The starting design is an antibody Fv set against a BON domain-containing protein from Micromonosporaceae. What follows describes computed structures and predicted changes in binding, none of them measured.

Target: MIIDQHVESELHQLLIEDERIAEQGIRVVRTEDGVSLVGEVESADRRDLICQVIAEAFPELPVHCNIGLTRVHEPQDVEEL

Starting design: VH: QVQLVQSGAEVKKPGESVKVSCKASGYTFTDYAIHWVRQAPGQGLEWMGWINLRNDRIQYNEKFKGRVTITADKSTSTAYMELSSLRSEDTAVYYCARLGYYDAYWGQGTTVTVSS VL: DIQMTQSPSSLSASVGDRVTITCKASQNVLSLLAWYQQKPGKAPKLLISSADRLGSGVPSRFSGSGSGTDFTLTISSLQPEDFATYFCQQHYRSPRTFGQGTKVEIK

Modelled complex:
Amino acid sequence: MIIDQHVESELHQLLIEDERIAEQGIRVVRTEDGVSLVGEVESADRRDLICQVIAEAFPELPVHCNIGLTRVHEPQDVEEL
Amino acid sequence: QVQLVQSGAEVKKPGESVKVSCKASGYTFTDYAIHWVRQAPGQGLEWMGWINLRNDRIQYNEKFKGRVTITADKSTSTAYMELSSLRSEDTAVYYCARLGYYDAYWGQGTTVTVSS
Amino acid sequence: DIQMTQSPSSLSASVGDRVTITCKASQNVLSLLAWYQQKPGKAPKLLISSADRLGSGVPSRFSGSGSGTDFTLTISSLQPEDFATYFCQQHYRSPRTFGQGTKVEIK
Repeated sequence: MIIDQHVESELHQLLIEDERIAEQGIRVVRTEDGVSLVGEVESADRRDLICQVIAEAFPELPVHCNIGLTRVHEPQDVEEL
Repeated sequence: QVQLVQSGAEVKKPGESVKVSCKASGYTFTDYAIHWVRQAPGQGLEWMGWINLRNDRIQYNEKFKGRVTITADKSTSTAYMELSSLRSEDTAVYYCARLGYYDAYWGQGTTVTVSS
Repeated sequence: DIQMTQSPSSLSASVGDRVTITCKASQNVLSLLAWYQQKPGKAPKLLISSADRLGSGVPSRFSGSGSGTDFTLTISSLQPEDFATYFCQQHYRSPRTFGQGTKVEIK
């Protein structure tokens, strides 16, 4: 499938305007065969939702879901009993 | 050239099931989704669901959930739609389609008639 | 589900007329709205995708416009082969939903 700037523009609009997503920090990067979504979100569930919403609207578009997770904080001291 | 060829017409009784096939040719089958759409006589179009053959994800229209099953055989480039517990209101032409950004390709349609 | 409502349900027109059909979505569909043409006994044919993108091989007399909830299909100069039923379809969310159709007839 050929990816042109109209498809990229619609993807970007979807990422910003879809009320389930509303993410401004996710970039759409063209790849050889599709697109890669790049950025960070707070949870794996949110990453999976974003990639699902894209796949729902653009089912023929190869989407590489390269969205990272915001780093969880380091392990805390073991609570003593 | 892209072609979707569906199985032939079916006559069924209420309570039975029907399975319609859709053989794809002229493109890489696993790169695209296949949608199923039906049209009752004199009526509009109704989306039933799709299978994304790239990742095997399936979505159904909730209206048909529990009665519709969409599958595919990648080795034969064939998609299937099975509708169970048929009712007279399921009488329709059933289409498979590959829907893209610039082009759409539809099968010829399969008439399913449900009568007692 | 996103309901798609077309206006008018039918119209009569002469060859050469400008024809306008509207489609209203019950929710924002961004610009992810397609227009199809269907003739009796035939599968639908894509005319417009993404509100305003002309389908491959579709004559330039067909055009689409709109975004959000309000969309328009225009045929700038109606031809004999354009007498058909037209419907919109949102391709933003599942389930995909179609308008009820607009039948264009010869006056």

Numbering runs sequentially along each chain. Binder residues are marked HC (heavy chain) or LC (light chain), and unmarked residues are the target's. The HC loops gather around the target's Phe58–Pro62 loop and N-terminus. The LC lies along the helix running from His6 to Glu17 and reaches Asp18 and Glu56. Each variant is made from, and compared with, the best design so far, called the incumbent.

## Variant 1: Across the LC loops

LC Leu30Asp, Arg53Glu and Arg93Lys come together. LC Leu30 packs against Leu14 and Glu17, LC Arg53 forms a salt bridge with Asp4, and LC Arg93 pairs with Asp18 and Glu19. Predicted binding is much weaker, and no reliable pose emerges. Adding carboxylates near acidic target residues is a plausible cause, though the mutations cannot be separated.

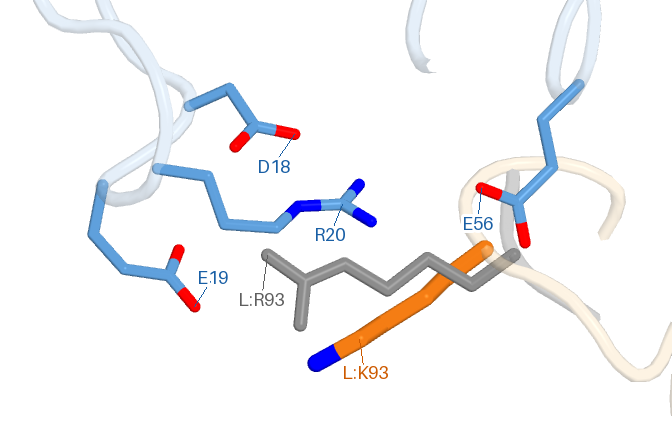
LC Arg93Lys, overlaid on the incumbent's pose near Asp18, Glu19 and Arg20, with the old side chain gray, the new one orange and target residues blue. In every panel, a dashed line is a polar contact in that particular model; the discussion ignores those that don't recur across predictions.

## Variant 2: HC position 102

HC Tyr102Arg replaces a CDR-H3 residue that hydrogen bonds to Asp4. The mutation is computed to be unfavorable. The arginine only grazes Ile2 and Glu60 and forms no salt bridge, suggesting that complementary charge is of little use without suitable geometry.

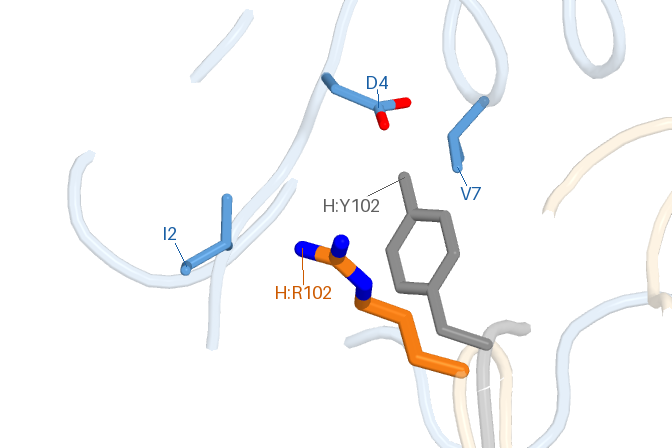
HC Tyr102Arg with Ile2, Asp4 and Val7.

## Variant 3: Around Glu56 and Pro59

This variant combines HC Ala33Lys, HC Gln59His and LC Arg96Phe. HC Ala33 and HC Gln59 lightly touch Pro59 and Glu56, respectively, while LC Arg96 hydrogen bonds to the Glu56 backbone. The set is computed to be strongly unfavorable, with no dependable pose. Lysine may crowd Pro59, and phenylalanine cannot donate the arginine's hydrogen bond.

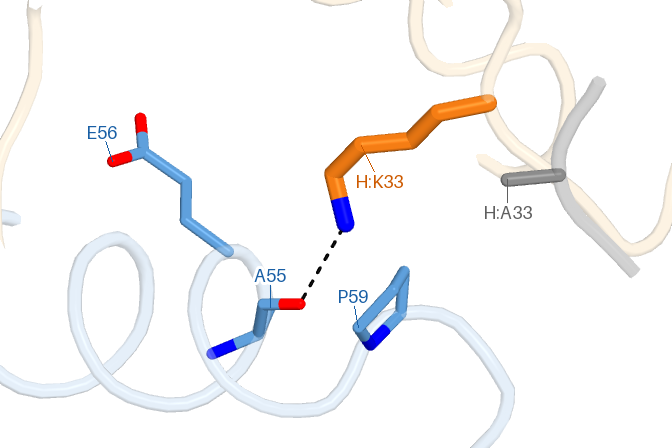
HC Ala33Lys with Ala55, Glu56 and Pro59.

## Variant 4: HC position 101

HC Tyr101Val shrinks a CDR-H3 side chain that rests against Met1, Val7 and Phe58. Predicted binding is weaker. Valine keeps Phe58 and gains a backbone hydrogen bond to Glu60, but loses Met1 and Val7. It appears too short to span this hydrophobic patch.

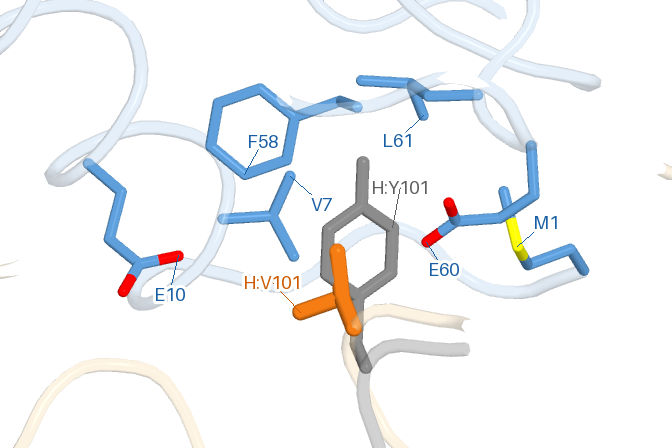
HC Tyr101Val with Met1, Val7, Phe58 and Glu60.

## Variant 5: HC position 33

HC Ala33Val enlarges the CDR-H1 residue that just reaches Pro59. Predicted binding is stronger, and the variant becomes the incumbent. Valine packs against Pro59 and Glu60, and its backbone hydrogen bonds to Glu60. A compact nonpolar side chain probably fills space that alanine leaves empty, outweighing a lost hydrogen bond between LC Ser94 and Glu56.

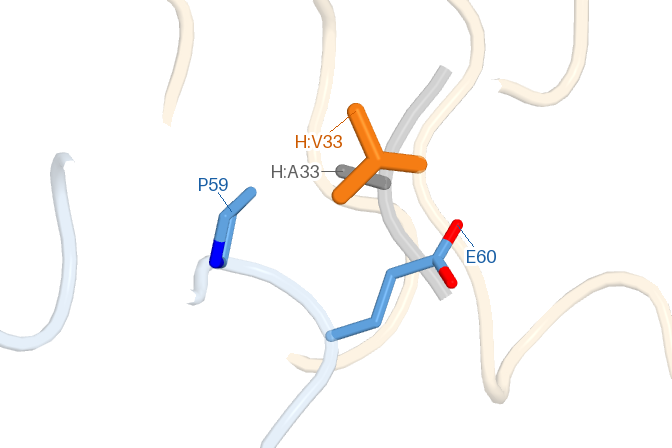
HC Ala33Val with Pro59 and Glu60.

## Variant 6: LC positions 31 and 93

LC Ser31Tyr alters a residue that brushes Glu10, and LC Arg93Glu reverses the charge facing Asp18 and Glu19. The pair is computed to be highly unfavorable, and the pose is uncertain. Repulsion from the acidic pair is a likely contributor, although the tyrosine's bulk may also interfere.

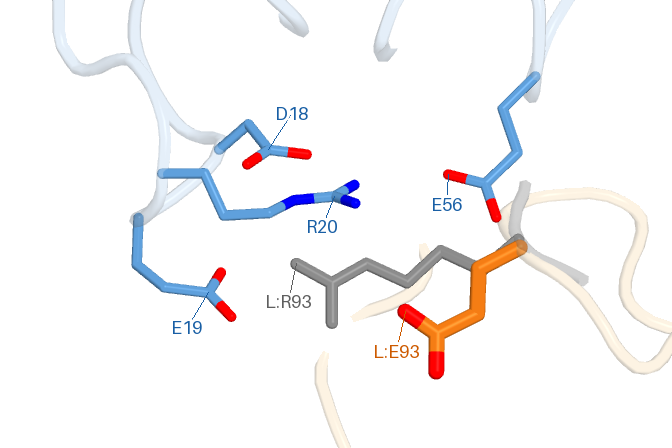
LC Arg93Glu, overlaid on the incumbent's pose near Asp18, Glu19 and Arg20.

## Variant 7: HC positions 54 and 99

HC Arg54Phe accompanies HC Leu99Asp. The arginine hydrogen bonds to the backbone of Pro59 and Leu61 and packs on Pro62, while the leucine skims Glu60. Predicted binding is weaker. Phenylalanine finds no lasting contact, and aspartate stays at the edge of Glu60. Both the missing hydrogen bond donors and the added negative charge could be responsible.

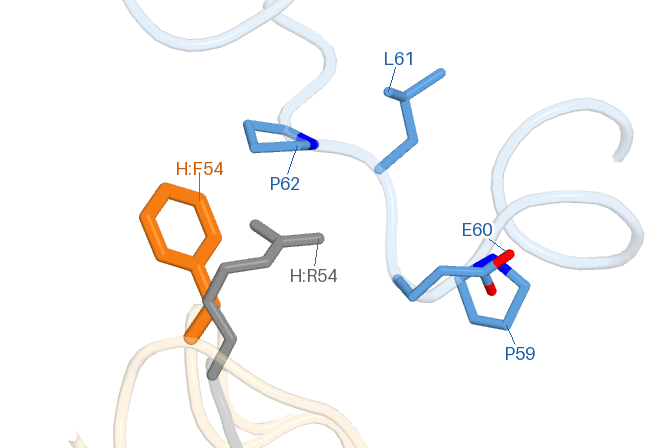
HC Arg54Phe with the loop from Pro59 to Pro62.

## Variant 8: HC position 32 and LC position 94

HC Tyr32Trp enlarges a ring lying against Glu60. LC Ser94Val changes a residue that packs on Glu56 and hydrogen bonds to it through the backbone. The combination is computed to be favorable, and both mutations are carried forward.

The new residues keep those contacts. HC Arg54 gains a hydrogen bond to the Glu60 backbone, while HC Val33 loses its bond to Glu60. More nonpolar surface at existing contacts may explain the gain, but neither mutation is tested alone.

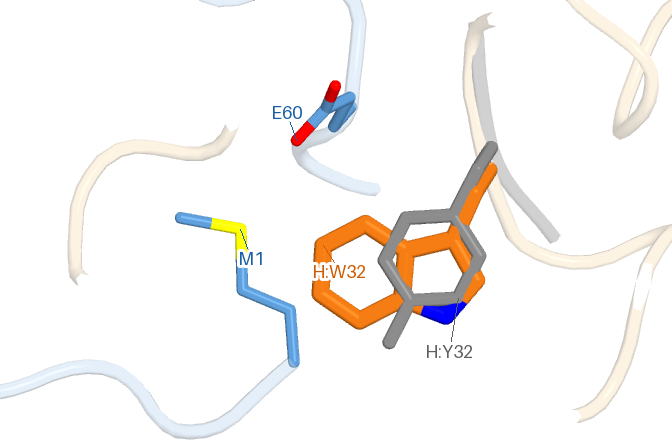
HC Tyr32Trp with Met1 and Glu60.

## Variant 9: LC position 30

LC Leu30Gly removes a CDR-L1 side chain lying across Gln13, Leu14 and Glu17. Predicted binding is weaker. Glycine holds no steady contact, and several interactions elsewhere lapse. The leucine probably helps seat the LC on the helix, and glycine may also loosen the loop.

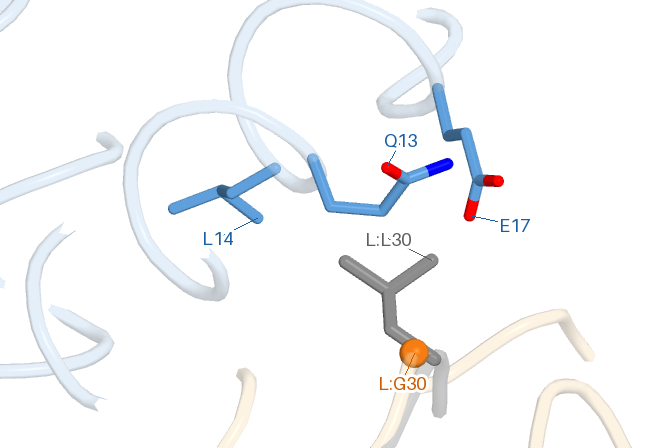
LC Leu30Gly with Gln13, Leu14 and Glu17.

## Variant 10: Within CDR-H3

HC Leu99Phe is paired with HC Tyr102Asp. The leucine hardly reaches Glu60, whereas the tyrosine now packs on Met1, Ile2, Asp4 and Val7 and hydrogen bonds to the target backbone. Predicted binding is essentially unchanged, so the incumbent stays.

Aspartate gives up the tyrosine's contacts and phenylalanine remains marginal, but HC His35 gains a hydrogen bond to Glu60. Loss and gain may cancel, or the tyrosine may matter less than its contacts suggest.

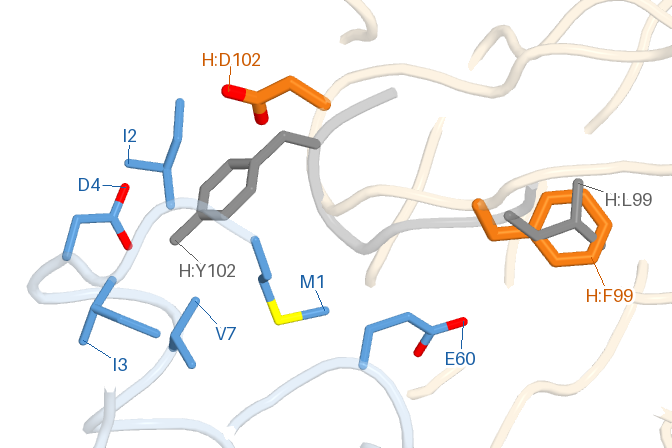
HC Tyr102Asp and Leu99Phe with Met1, Ile2, Asp4, Val7 and Glu60.

## Variant 11: CDR-H1, CDR-H3 and CDR-L3

The mutations are HC Val33Asp, HC Tyr101Lys and LC Tyr92Leu. HC Val33 contacts Pro59 and Glu60, HC Tyr101 covers Met1, Val7 and Phe58, and LC Tyr92 packs on Leu14 and hydrogen bonds to Asp18. Predicted binding is far weaker, with no credible pose. Charges enter largely nonpolar contacts and a hydroxyl disappears, any of which could be costly.

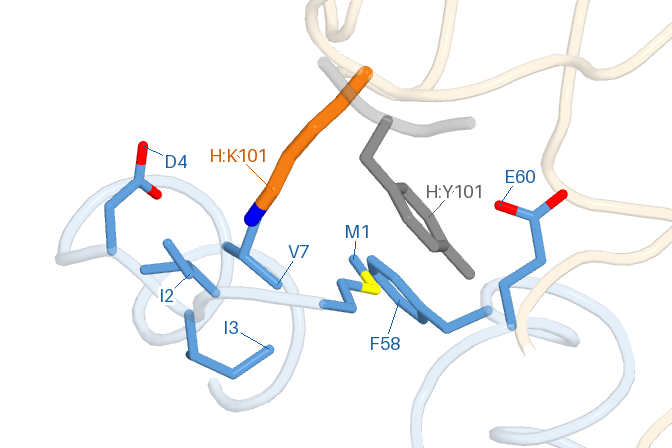
HC Tyr101Lys, overlaid on the incumbent's pose near Met1, Val7 and Phe58.

## Variant 12: CDR-H3, CDR-L1 and CDR-L2

HC Leu99Tyr joins LC Leu30Ile and LC Arg53Ala. HC Leu99 grazes Glu60, LC Leu30 lies on Gln13, Leu14 and Glu17, and LC Arg53 pairs with Asp4 and touches His6. The set is computed to be favorable and passes into the incumbent.

Isoleucine extends the packing to Asp18, tyrosine remains peripheral, and alanine makes no steady contact. HC His35 now hydrogen bonds to Glu60, LC Ser31 bonds to Gln13, and LC Leu32 packs on Leu14, while the CDR-H3 tyrosines shed some packing. A closer fit along the helix may be the reason. No single mutation can be credited, but the Asp4 salt bridge is dispensable in this setting.

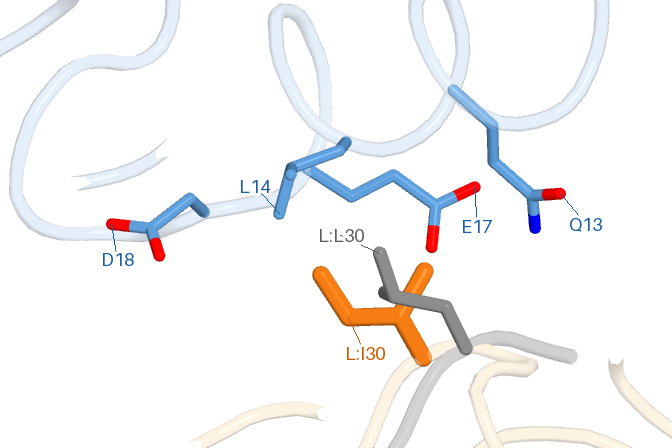
LC Leu30Ile with Gln13, Leu14, Glu17 and Asp18.

## Variant 13: LC position 50

LC Ser50Met lengthens a CDR-L2 residue that touches Glu10. The mutation is computed to be about neutral and is not kept. Methionine also reaches His6 and Val7, but the LC Ser31 bond to Gln13 and the LC Leu32 contact with Leu14 disappear. Contacts seem to be traded rather than added.

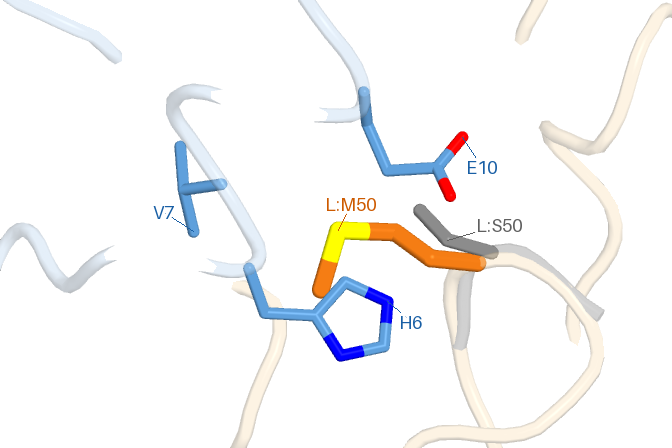
LC Ser50Met with His6, Val7 and Glu10.

## Variant 14: HC position 54 and LC position 32

HC Arg54Trp replaces the residue bonded to the backbone of Pro59, Glu60 and Leu61. LC Leu32Phe changes one resting on Leu14 and Phe58. Together they are computed to be unfavorable. Tryptophan packs on Leu61 and Pro62 but keeps only the Pro59 hydrogen bond, and phenylalanine adds contact with Glu10. As in variant 7, a ring may be a poor substitute for arginine's multiple donors, though the second mutation again clouds the inference.

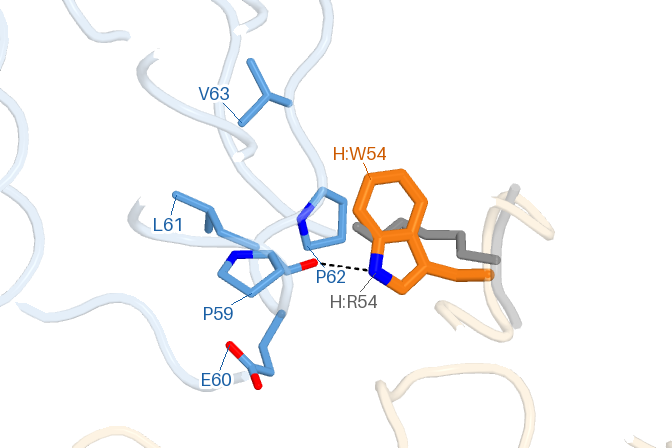
HC Arg54Trp with Pro59, Glu60, Leu61 and Pro62.

## Variant 15: LC position 92

LC Tyr92Val shortens a CDR-L3 residue that packs on Leu14 and Asp18 and hydrogen bonds to the latter. Predicted binding is weaker. Valine makes only glancing contacts, and LC Val94 loses its backbone bond to Glu56. A salt bridge from LC Arg93 to Asp18 appears but does not make up the difference. The site seems to need tyrosine's reach and hydroxyl.

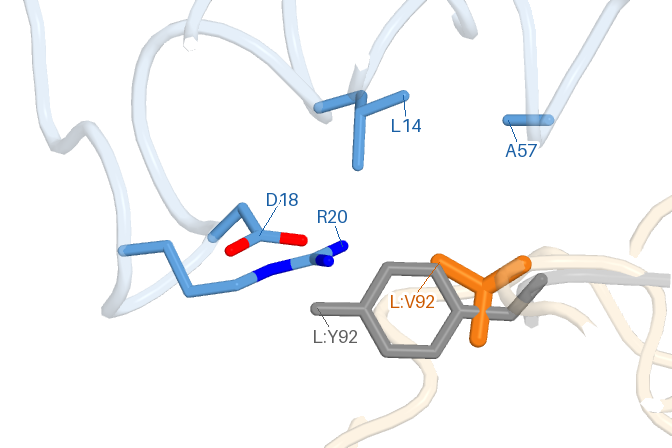
LC Tyr92Val with Leu14, Asp18, Arg20 and Ala57.

## Variant 16: HC position 31 and LC position 92

HC Asp31Thr changes a residue on the fringe of Glu60, while LC Tyr92Asp replaces the ring against Leu14 and Asp18. Predicted binding is much weaker, and the complex has no well-defined pose. Given variant 15, the LC mutation is the likelier cause, since it removes the ring and brings a negative charge toward Asp18.

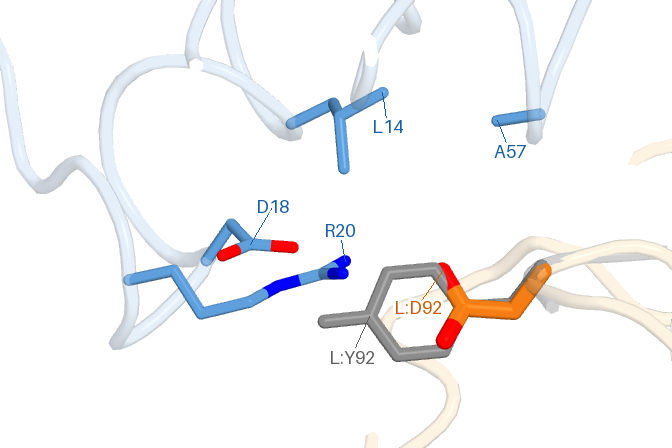
LC Tyr92Asp, overlaid on the incumbent's pose near Leu14, Asp18 and Arg20.

## Variant 17: CDR-H1 and CDR-L1

HC Trp32His alters the ring packed against Met1 and Glu60, and LC Ser31His alters a hydrogen bond partner of Gln13. The pair is computed to be unfavorable. HC His32 bonds to Glu60 but leaves Met1, and HC His35 loses its bond to Glu60. LC His31 keeps the Gln13 bond and adds packing. With gains and losses mixed, the contacts offer no clear explanation.

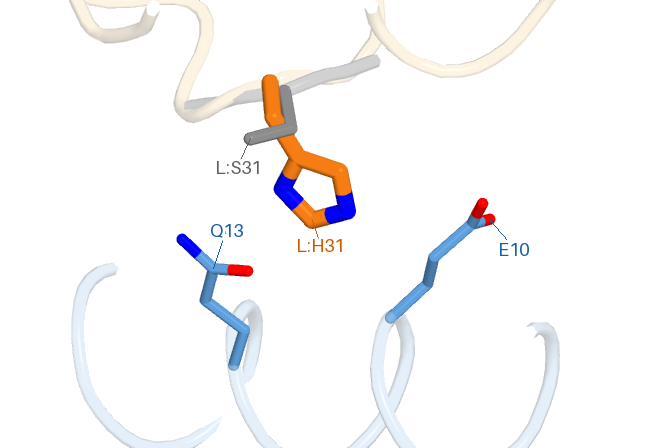
LC Ser31His with Glu10 and Gln13.

## Variant 18: CDR-H3, CDR-L1 and CDR-L3

HC Tyr99Asn comes with LC Leu32Ile and LC His91Ile. HC Tyr99 and LC His91 lightly touch Glu60 and Ala57, respectively, and LC Leu32 packs on Leu14 and Phe58. Predicted binding is weaker. The new residues keep similar contacts, with LC Ile32 adding Glu10. Nearby, LC Ser50 gains a hydrogen bond to Glu10, but LC Ser31 loses its bond to Gln13 and LC Arg96 its bond to the Glu56 backbone. The cost may therefore be indirect, through shifted neighbors.

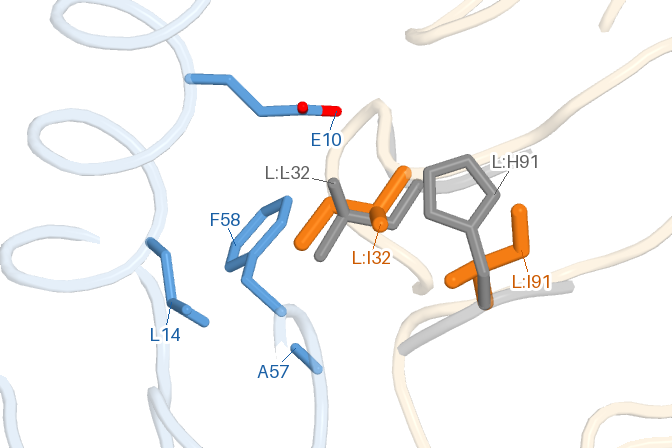
LC Leu32Ile and His91Ile with Glu10, Leu14, Ala57 and Phe58.

## The resulting design

The best design is variant 12, carrying HC Tyr32Trp, Ala33Val and Leu99Tyr with LC Leu30Ile, Arg53Ala and Ser94Val. Its predicted binding is much stronger than that of the starting design, and its interface is modelled with confidence.

Final design: VH: QVQLVQSGAEVKKPGESVKVSCKASGYTFTDWVIHWVRQAPGQGLEWMGWINLRNDRIQYNEKFKGRVTITADKSTSTAYMELSSLRSEDTAVYYCARYGYYDAYWGQGTTVTVSS VL: DIQMTQSPSSLSASVGDRVTITCKASQNVISLLAWYQQKPGKAPKLLISSADALGSGVPSRFSGSGSGTDFTLTISSLQPEDFATYFCQQHYRVPRTFGQGTKVEIK

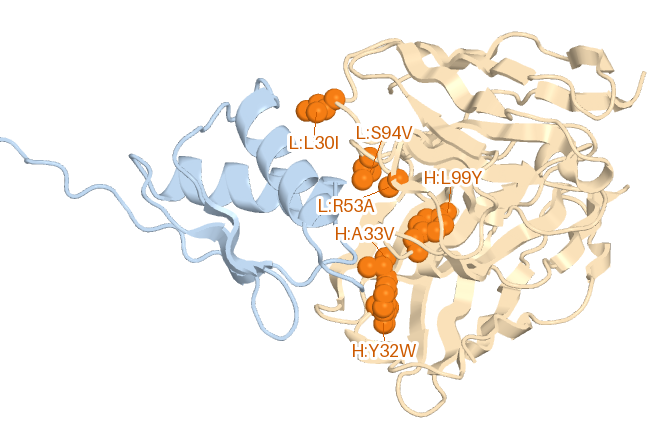
The whole final complex, with the target pale blue, the binder pale orange and the side chains that differ from the start as orange spheres.

## What the target asks of a binder

At the Pro59–Pro62 loop, the predictions favor a compact nonpolar residue at HC 33. Less directly, they favor a large ring at HC 32 and arginine at HC 54 to bond with the target backbone. Tyrosine at HC 101 is preferred for reaching Met1 and Val7. Along the helix, the predictions favor leucine or isoleucine at LC 30 and tyrosine at LC 92, which covers Leu14 while bonding to Asp18. LC Val94 and LC Arg96 hold Glu56 in the final model.

The predictions argue against shrinking HC 101, LC 30 or LC 92. They also discourage charges in nonpolar contacts and carboxylates facing the Glu17–Glu19 stretch, although that evidence comes from combined mutations. Acidic as the target is, the final model has no salt bridge to it: the computed preference is for close packing and well-placed hydrogen bonds.